Shaping a minibinder for a nitroreductase surface

How can one small protein complement a surface that mixes greasy side chains, exposed backbone and positive charge? That is the problem posed by this site on a nitroreductase from Microbacteriaceae.

The target sequence, which may be one domain of the protein: MTIENTPGSSPENPIDNDTEWVAAQIAEYLATDGEKPTFKGGAPLVLLTTQGRKSGEWRRTCLIGAEDDGRQILVASLGGAPKHPVWYLNLEANPEVVVQNKGAIIRGTARTATPEEKPALWQKMVALYPDYADYQEKTDREIPIVIVDPQV

The starting binder, 75 residues long: QSEREKVEKFFRKIAESMNASEEMQEFAIKATLEIYFKLGMPLFDGYHLVQNFVWLYEDGEIKDDEDFLEYIYGN

Folding the sequences together gives this model.
């Protein structure tokens, strides 16, 4: 085994959570080219890989995501918890990310939507998953919308 | 089993798989349960919250209950 094959050493070989439930979700996602699983109301899922801002290790998580004008859109809601999710803090520190949307593996640069961009994207994401509106009501932080601009 | 017990077992499995120490597992699970039930999250967001607390611990951001209170209620 080379260092390049160690989990977390590269964005192509990220660390996944290996609990039975999470592993089954990721396995189903990969086996169906992202058609399954879906979230409540049919909200599509993507796999996001970010680099840990302290550890340097590449970590993957499964999120609700959508495409808008060739870009991947994510919501840093963490269910309305009072602080931003760590994956958001990671991409603020190192904006290079990988998003897998169905069969497409997209390298990109992540950024926070500007105040001018957010209203339309927020509306789109709430239409996709209405609970986001409830989450915003539960916290004083403005929940960020993340835009991933593809590099290629 | 009660709903709380089922959810706690799920969160424990997540924390265990992330190689968290026993002390960190107990802290992360306790912190997650408090927020999860208080806010009425779906299980999918609860999973992310457990994962989030384990990562904060691994990154040295949270080490004990005082750090958690600062995380939740601090500036």
């Amino acid at each position: 085994m080379t260092i390049e094959n160690t989990p977390g050493s590269s964005p192509e070989n990220p660390i996944d959570n290996d609990t039975e439930w999470v592993a089954a979700q990721i396995a189903e996602y990969l086996a169906t080219d992202g058609e399954k699983p879906t979230f409540k109301g049919g909200a599509p899922l993507v796999l996001l890989t970010t680099q840990g801002r302290k550890s340097g290790e590449w970590r993957r998580t499964c999120l609700i995501g959508a495409e808008d004008d060739g870009r991947q859109i994510l919501v840093a809601s963490l269910g309305g918890a009072p602080k931003h999710p760590v994956w958001y803090l990671n991409l603020e520190a190192n904006p290079e990310v990988v998003v897998q949307n169905k069969g497409a593996i997209i390298r990109g640069t992540a950024r926070t939507a500007t105040p001018e961009e957010k209203p339309a994207l927020w509306q789109k994401m709430v239409a996709l998953y209405p609970d986001y509106a409830d989450y915003q009501e539960k916290t004083d932080r403005e929940i960020p919308i993340v835009i991933v601009d593809p590099q290629v | 089993q009660s709903e709380r017990e089922k959810v706690e077992k799920f969160f424990r499995k997540i924390a265990e798989s992330m190689n968290a120490s026993e002390e960190m597992q107990e802290f992360a699970i306790k912190a997650t349960l408090e927020i999860y039930f208080k806010l009425g999250m779906p299980l999918f967001d609860g999973y992310h919250l457990v994962q989030n607390f384990v990562w904060l611990y691994e990154d040295g951001e949270i080490k004990d209950d005082e750090d958690f209170l600062e995380y939740i209620y601090g500036n």

All structures and binding effects here are computed, and none has been measured. Each candidate applies script-chosen edits to the working design, the best binder so far, and is compared with it.

1. Q: F44V and D59L alter binder helix 3, where Phe44 rests against target Trp21 and Phe39, and Asp59 forms salt bridges with target Arg53 and Arg59. Is there any predicted binding penalty? A: Yes, a large one, and the candidate cannot be placed reliably on the target. Lost aromatic bulk, lost charge or both could be responsible. Neither edit is kept.

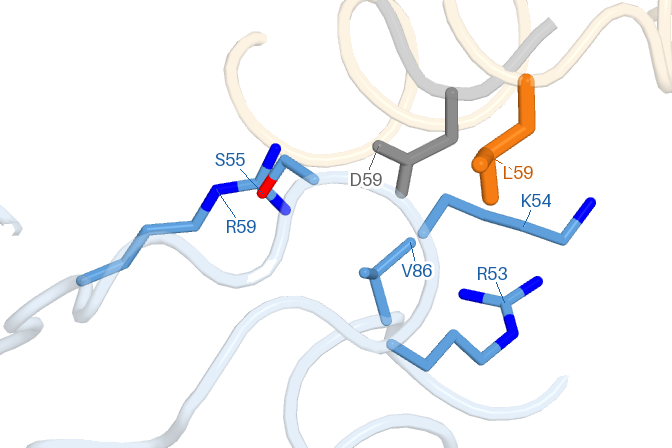
D59L laid onto the earlier design's pose, with the old side chain gray, the new one orange, and target residues including Arg53, Lys54 and Arg59 blue. Dashes in these pictures mark polar contacts in a single prediction; the text counts only contacts that most of the models share.

2. Q: L56E puts an acid in helix 3 where binder Leu56 touches target Val86. Would this candidate be expected to lose grip? A: No, its grip stays about the same. Glu56 still touches Val86 and pairs with target Arg53, but binder Glu58 and Asp59 lose their salt bridges to target Arg59. The changes may cancel, and Leu56 stays.

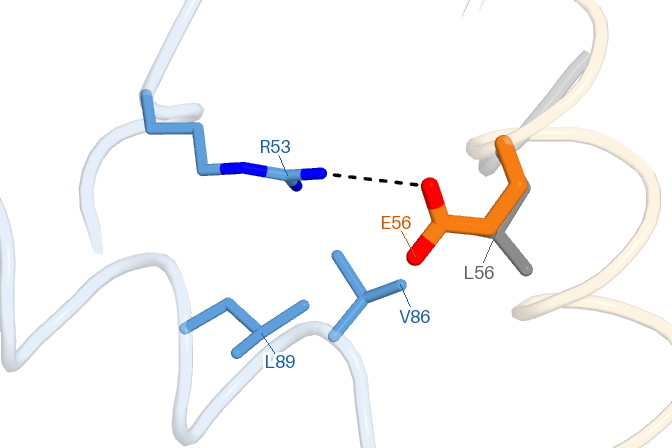
L56E beside target Arg53, Val86 and Leu89.

3. Q: L39E replaces binder Leu39, which lies against target Lys138. Y47D replaces binder Tyr47, which meets target Trp21 and Val22 and hydrogen-bonds to Thr61. Would the pair bind less well than the working design? A: Yes, far less well in the prediction, with no dependable binding position. Burying an acid beside greasy residues is a plausible cost, though the effects cannot be separated. Both edits are dropped.

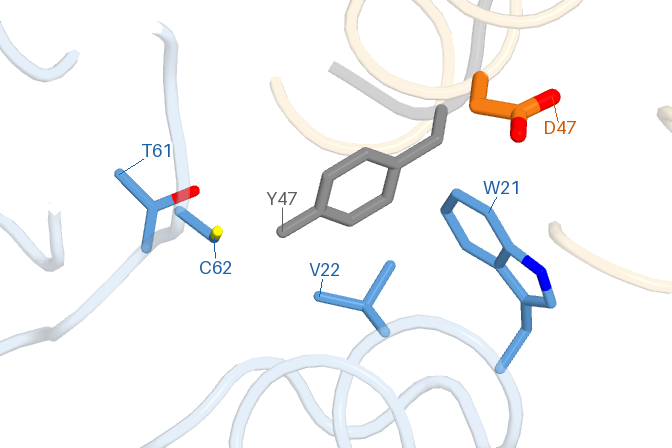
Y47D with target Trp21, Val22, Thr61 and Cys62.

4. Q: H48N shortens binder His48, a helix 3 residue that hydrogen-bonds to target Thr61 and the backbone of Cys62. Does it carry a binding penalty? A: None; it brings a large predicted bonus. Asn48 keeps the Thr61 bond and gives up the other, while binder Phe44 gains contact with Cys62. A smaller side chain may let the helix settle differently, but the contacts hardly explain so large a gain. This becomes the working design.

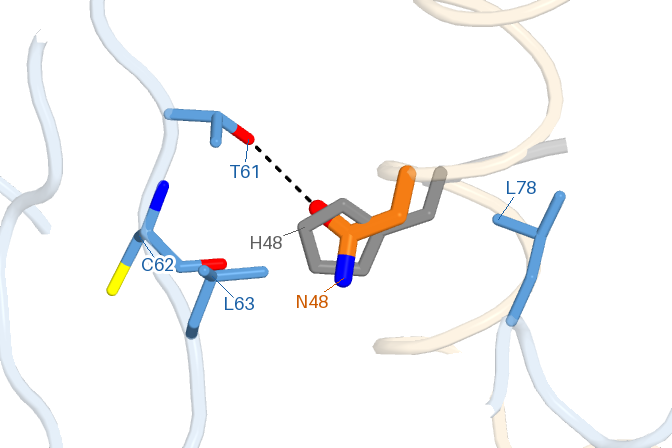
H48N among target Thr61, Cys62, Leu63 and Leu78.

5. Q: N52D adds a charge one turn along, where binder Asn52 touches target Leu78 and hydrogen-bonds to the Val86 backbone. Would the grip loosen? A: No, the modelled grip tightens. Asp52 keeps that bond and nestles against target Pro85 and Val86, while contacts from binder helix 1 rearrange. A carboxylate may accept the backbone hydrogen bond more strongly than an amide does. N52D joins H48N in the working design.

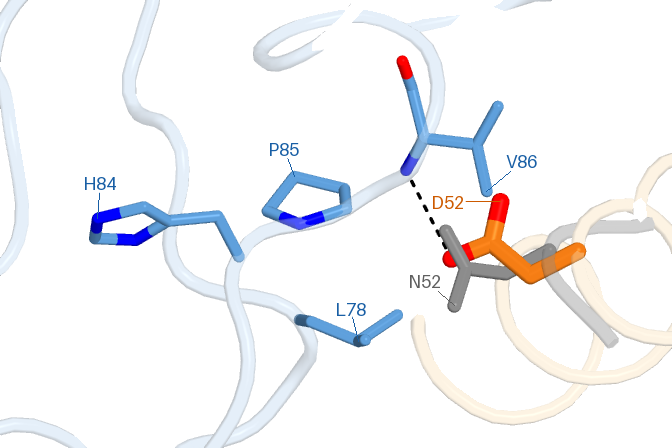
N52D near target Leu78, His84, Pro85 and Val86.

6. Q: Y71T changes binder Tyr71 in helix 4, which leans on target Lys83 and bonds to it through its own backbone. Would this candidate bind less well? A: Yes, predicted binding is far weaker. Thr71 only grazes Lys83, and binder Trp55 loses contact with target Val86. The ring probably supports the lysine's long hydrocarbon chain in a way threonine cannot. Tyr71 stays.

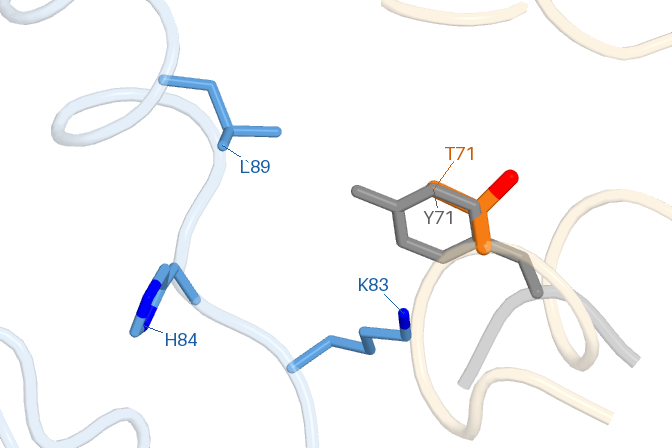
Y71T with target Lys83, His84 and Leu89.

7. Q: E61Y replaces binder Glu61, a loop residue that forms a salt bridge with target Arg53 and touches Lys54. Any cost to binding? A: Yes, a computed penalty. Tyr61 lies against both residues and hydrogen-bonds to Arg53, but a neutral ring is probably a poor substitute for an acid beside these positive charges. The edit is discarded.

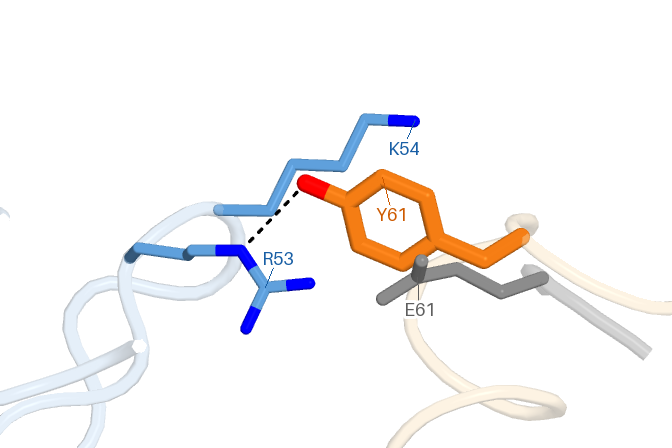
E61Y beside target Arg53 and Lys54.

8. Q: E61D shortens the same binder glutamate while keeping its charge next to target Arg53 and Lys54. If made, would this candidate lose grip? A: Yes, its grip is expected to loosen, even though Asp61 forms salt bridges with both. It no longer lies along Lys54, which suggests that reach matters as well as charge. Glu61 remains.

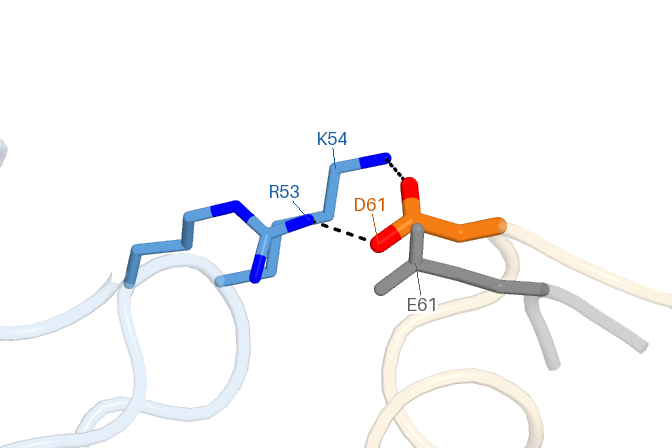
E61D beside target Arg53 and Lys54.

9. Q: R4E reverses the charge of binder Arg4 in helix 1, which has no lasting contact with the target. Would binding fall below that of the working design? A: No, it is predicted to be about equal. Glu4 also stays clear of the target, which probably explains the indifference despite some shuffling of other helix 1 contacts. The edit is not carried forward.

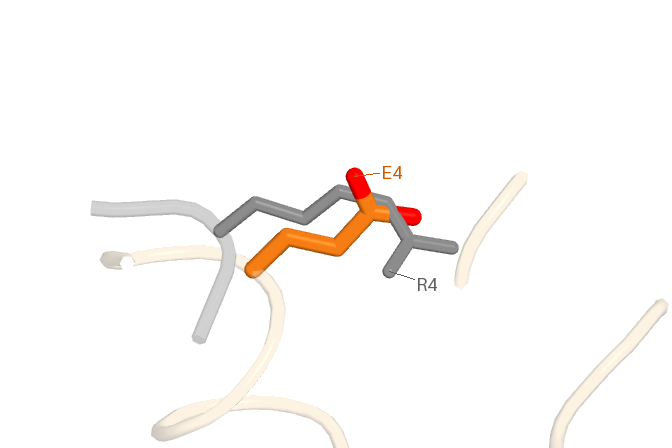
R4E, with no target residue near enough to draw.

10. Q: K13E reverses the charge of binder Lys13, which rests on target Trp21, and I72F enlarges binder Ile72, which rests on target Pro82. Is a binding penalty predicted? A: Yes. Glu13 merely brushes target Thr19, while Phe72 spreads over target Leu78, Ala81 and Pro82. The backbones of binder Tyr71 and Gly74 lose their hydrogen bonds to target Lys83, perhaps outweighing the added packing. Either edit could be at fault, and neither is kept.

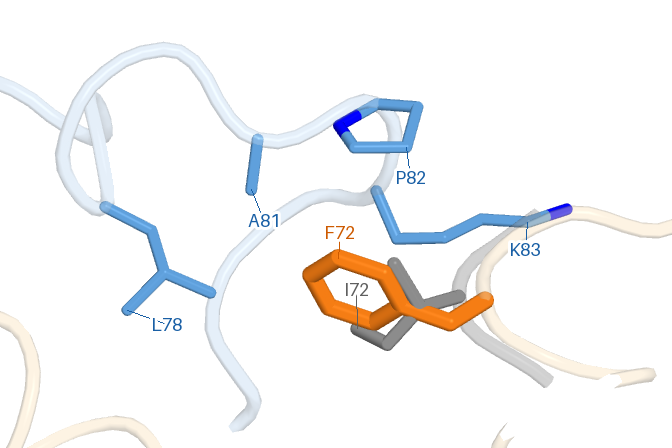
I72F with target Leu78, Ala81, Pro82 and Lys83.

11. Q: E58N neutralizes binder Glu58 in helix 3, which now only skims target Arg59. Would the grip weaken? A: No, the computed grip is about the same. Asn58 makes no persistent contact, and there was probably little to lose. The working design is unchanged.

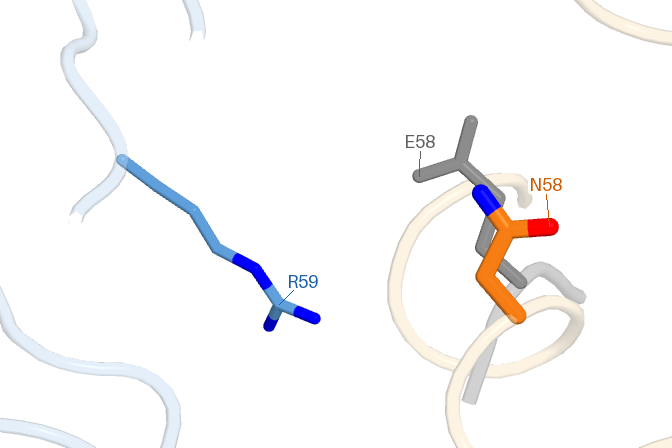
E58N near target Arg59.

12. Q: L56Y enlarges binder Leu56, which sits on target Val86. D59E lengthens binder Asp59, which touches target Lys54 and pairs with Arg59. Would this candidate bind less well? A: Yes, far less well by prediction, and no reliable bound arrangement emerges. Extra bulk may crowd this end of helix 3, though neither edit is tested alone. Both are set aside.

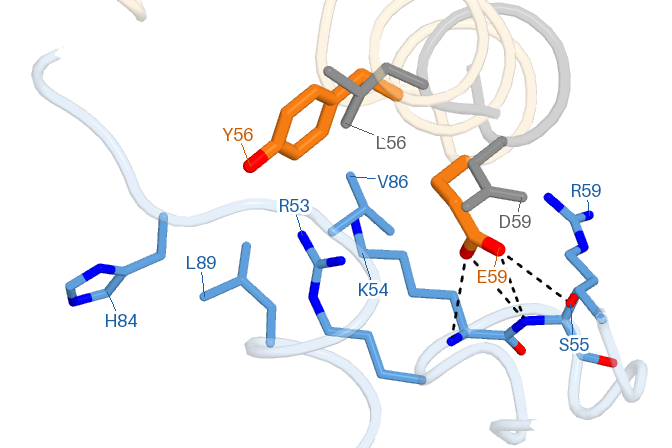
L56Y and D59E among target residues including Arg53, Lys54, Arg59 and Val86.

13. Q: I14L moves the side-chain branch of binder Ile14, a helix 1 residue in faint contact with target Trp21. Any binding penalty? A: Yes, modelled binding weakens. Leu14 reaches target Thr19 and binder Phe10 gains contact with Trp21, so the contacts do not explain the loss. Ile14 stays.

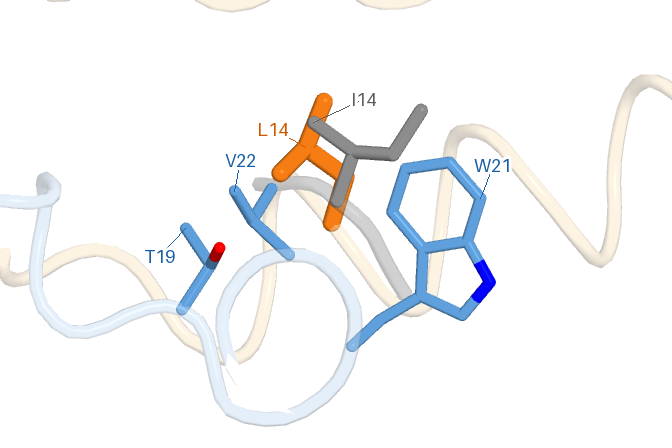
I14L near target Thr19, Trp21 and Val22.

14. Q: E61I puts a hydrocarbon where binder Glu61 pairs with target Arg53 and lies along Lys54. Would this candidate lose grip? A: Yes, its predicted grip loosens. Ile61 keeps the Lys54 contact but cannot form the salt bridge. Taken with the tyrosine and aspartate candidates, this suggests that glutamate suits the spot by supplying charge and packing together, and it is retained.

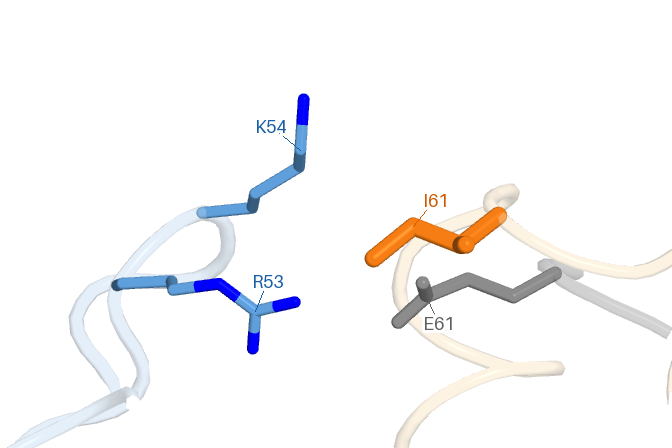
E61I beside target Arg53 and Lys54.

15. Q: M18L changes binder Met18, which touches target Asn17, and L49W enlarges binder Leu49, which meets target Leu78 from helix 3. Would the pair bind less well than the working design? A: Yes, computed binding is far poorer, and the binder's placement is uncertain. Tryptophan may be too large for this space, although M18L could contribute. Neither edit advances.

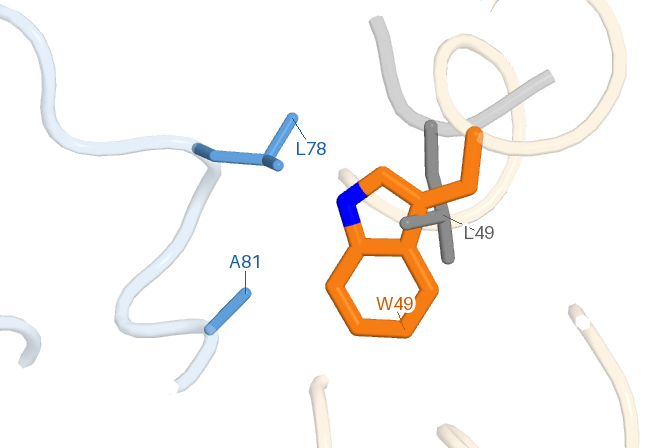
L49W with target Leu78 and Ala81.

16. Q: M18Q and L49K put polar side chains at those same binder positions, facing target Asn17 and Leu78 respectively. Is there a price in binding? A: Yes, a large predicted one, again without a trustworthy placement. A charge beside greasy Leu78 may be costly, but both candidates also remove Met18, so the cause remains open. Met18 and Leu49 stay.

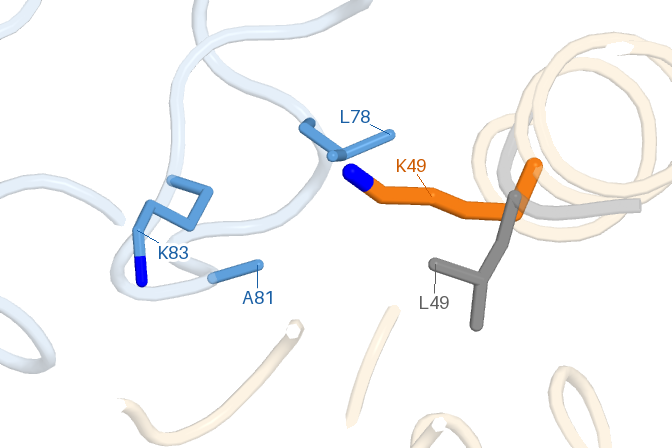
L49K laid onto the earlier design's pose, near target Leu78, Ala81 and Lys83.

17. Q: G40P replaces binder Gly40, a loop residue that grazes target Lys138. N48H restores histidine where binder Asn48 now only brushes target Thr61, Cys62, Leu63 and Leu78. Would the grip slacken? A: No, it is predicted to tighten. Pro40 takes over the backbone hydrogen bond to Lys138 from binder Leu39, and His48 bonds to the Cys62 backbone and touches Leu63. Proline may steady the loop, and the preference at position 48 may depend on its surroundings, since asparagine was favored earlier. Neither edit can take sole credit, and both enter the working design.

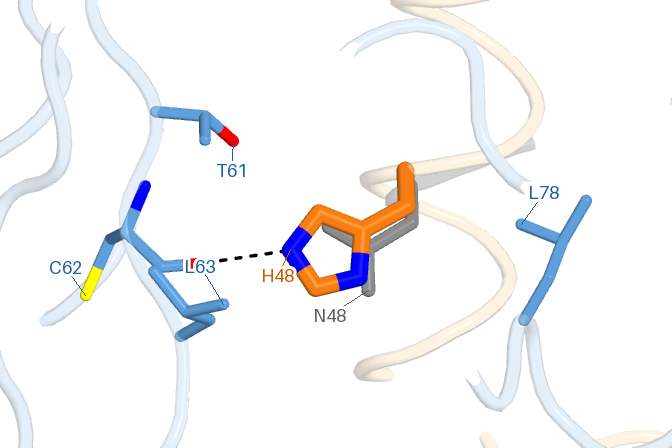
N48H among target Thr61, Cys62, Leu63 and Leu78.

18. Q: F10Y adds a hydroxyl to binder Phe10, now against target Gln25 and Ile26, and P42G removes the ring of binder Pro42 from target Tyr135. Would this candidate bind less well? A: No, about as well in the model. Tyr10 shifts to target Trp21 and Gly42 makes no regular contact, but binder Asp45 settles against Tyr135, possibly compensating. The edits are not kept.

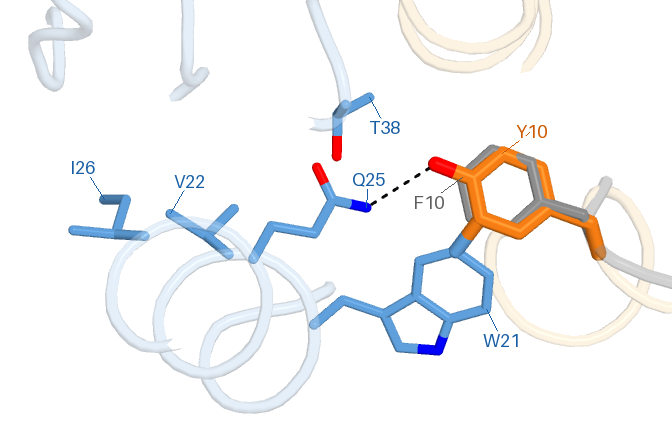
F10Y near target residues including Trp21, Gln25 and Ile26.

19. Q: S17L puts a greasier side chain in helix 1, where binder Ser17 touches target Asp18. Any binding penalty? A: None is predicted, and no bonus either. Leu17 touches both Asp18 and target Trp21, while binder Phe44 trades target Phe39 for Ile64. The extra contact may be too peripheral to help, and Ser17 stays.

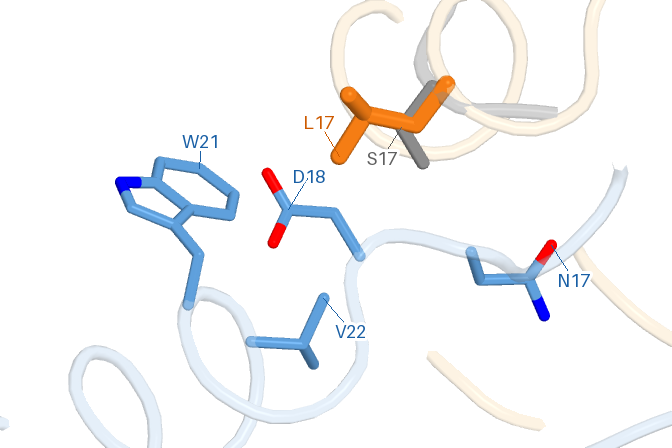
S17L with target Asn17, Asp18, Trp21 and Val22.

The best design overall is candidate 17. It differs from the start by G40P and N52D, with position 48 back at histidine. It is predicted to bind far better than the starting design, and its interface is modelled with confidence.

Its sequence: QSEREKVEKFFRKIAESMNASEEMQEFAIKATLEIYFKLPMPLFDGYHLVQDFVWLYEDGEIKDDEDFLEYIYGN

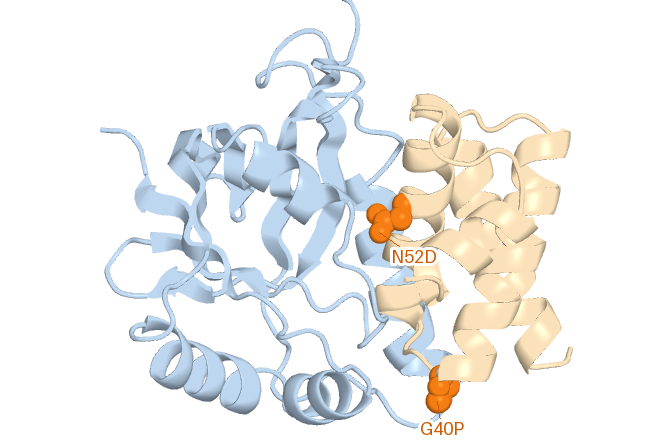
The whole final complex, with the target pale blue, the binder pale orange, and the side chains changed by G40P and N52D as orange spheres.

What does this target want from a binder? The predictions favor an interface built around helix 3. Aromatic binder residues Phe44 and Tyr47 cover the target surface around Val22, Ile26, Phe39 and Cys62. Binder Asp45, His48 and Gln51 supply hydrogen bonds to target Tyr135, the Cys62 backbone and Thr61 respectively, and an aspartate at binder position 52 suits the backbone of target Val86. Position 48 takes asparagine or histidine, apparently depending on context, with histidine accompanied by Pro40 in the best design.

Around that helix, the predictions favor glutamate at binder position 61 for target Arg53 and Lys54, a tyrosine ring at binder position 71 for target Lys83, and isoleucine over leucine at binder position 14. They argue against shortening or neutralizing Glu61. Less certainly, because the edits came in pairs, they discourage shrinking binder Phe44, putting charge at binder positions 47 or 49, adding bulk at 49, 56 or 72, and replacing binder Asp59. Added contacts alone do not guarantee better predicted binding, so weigh each one against what it displaces.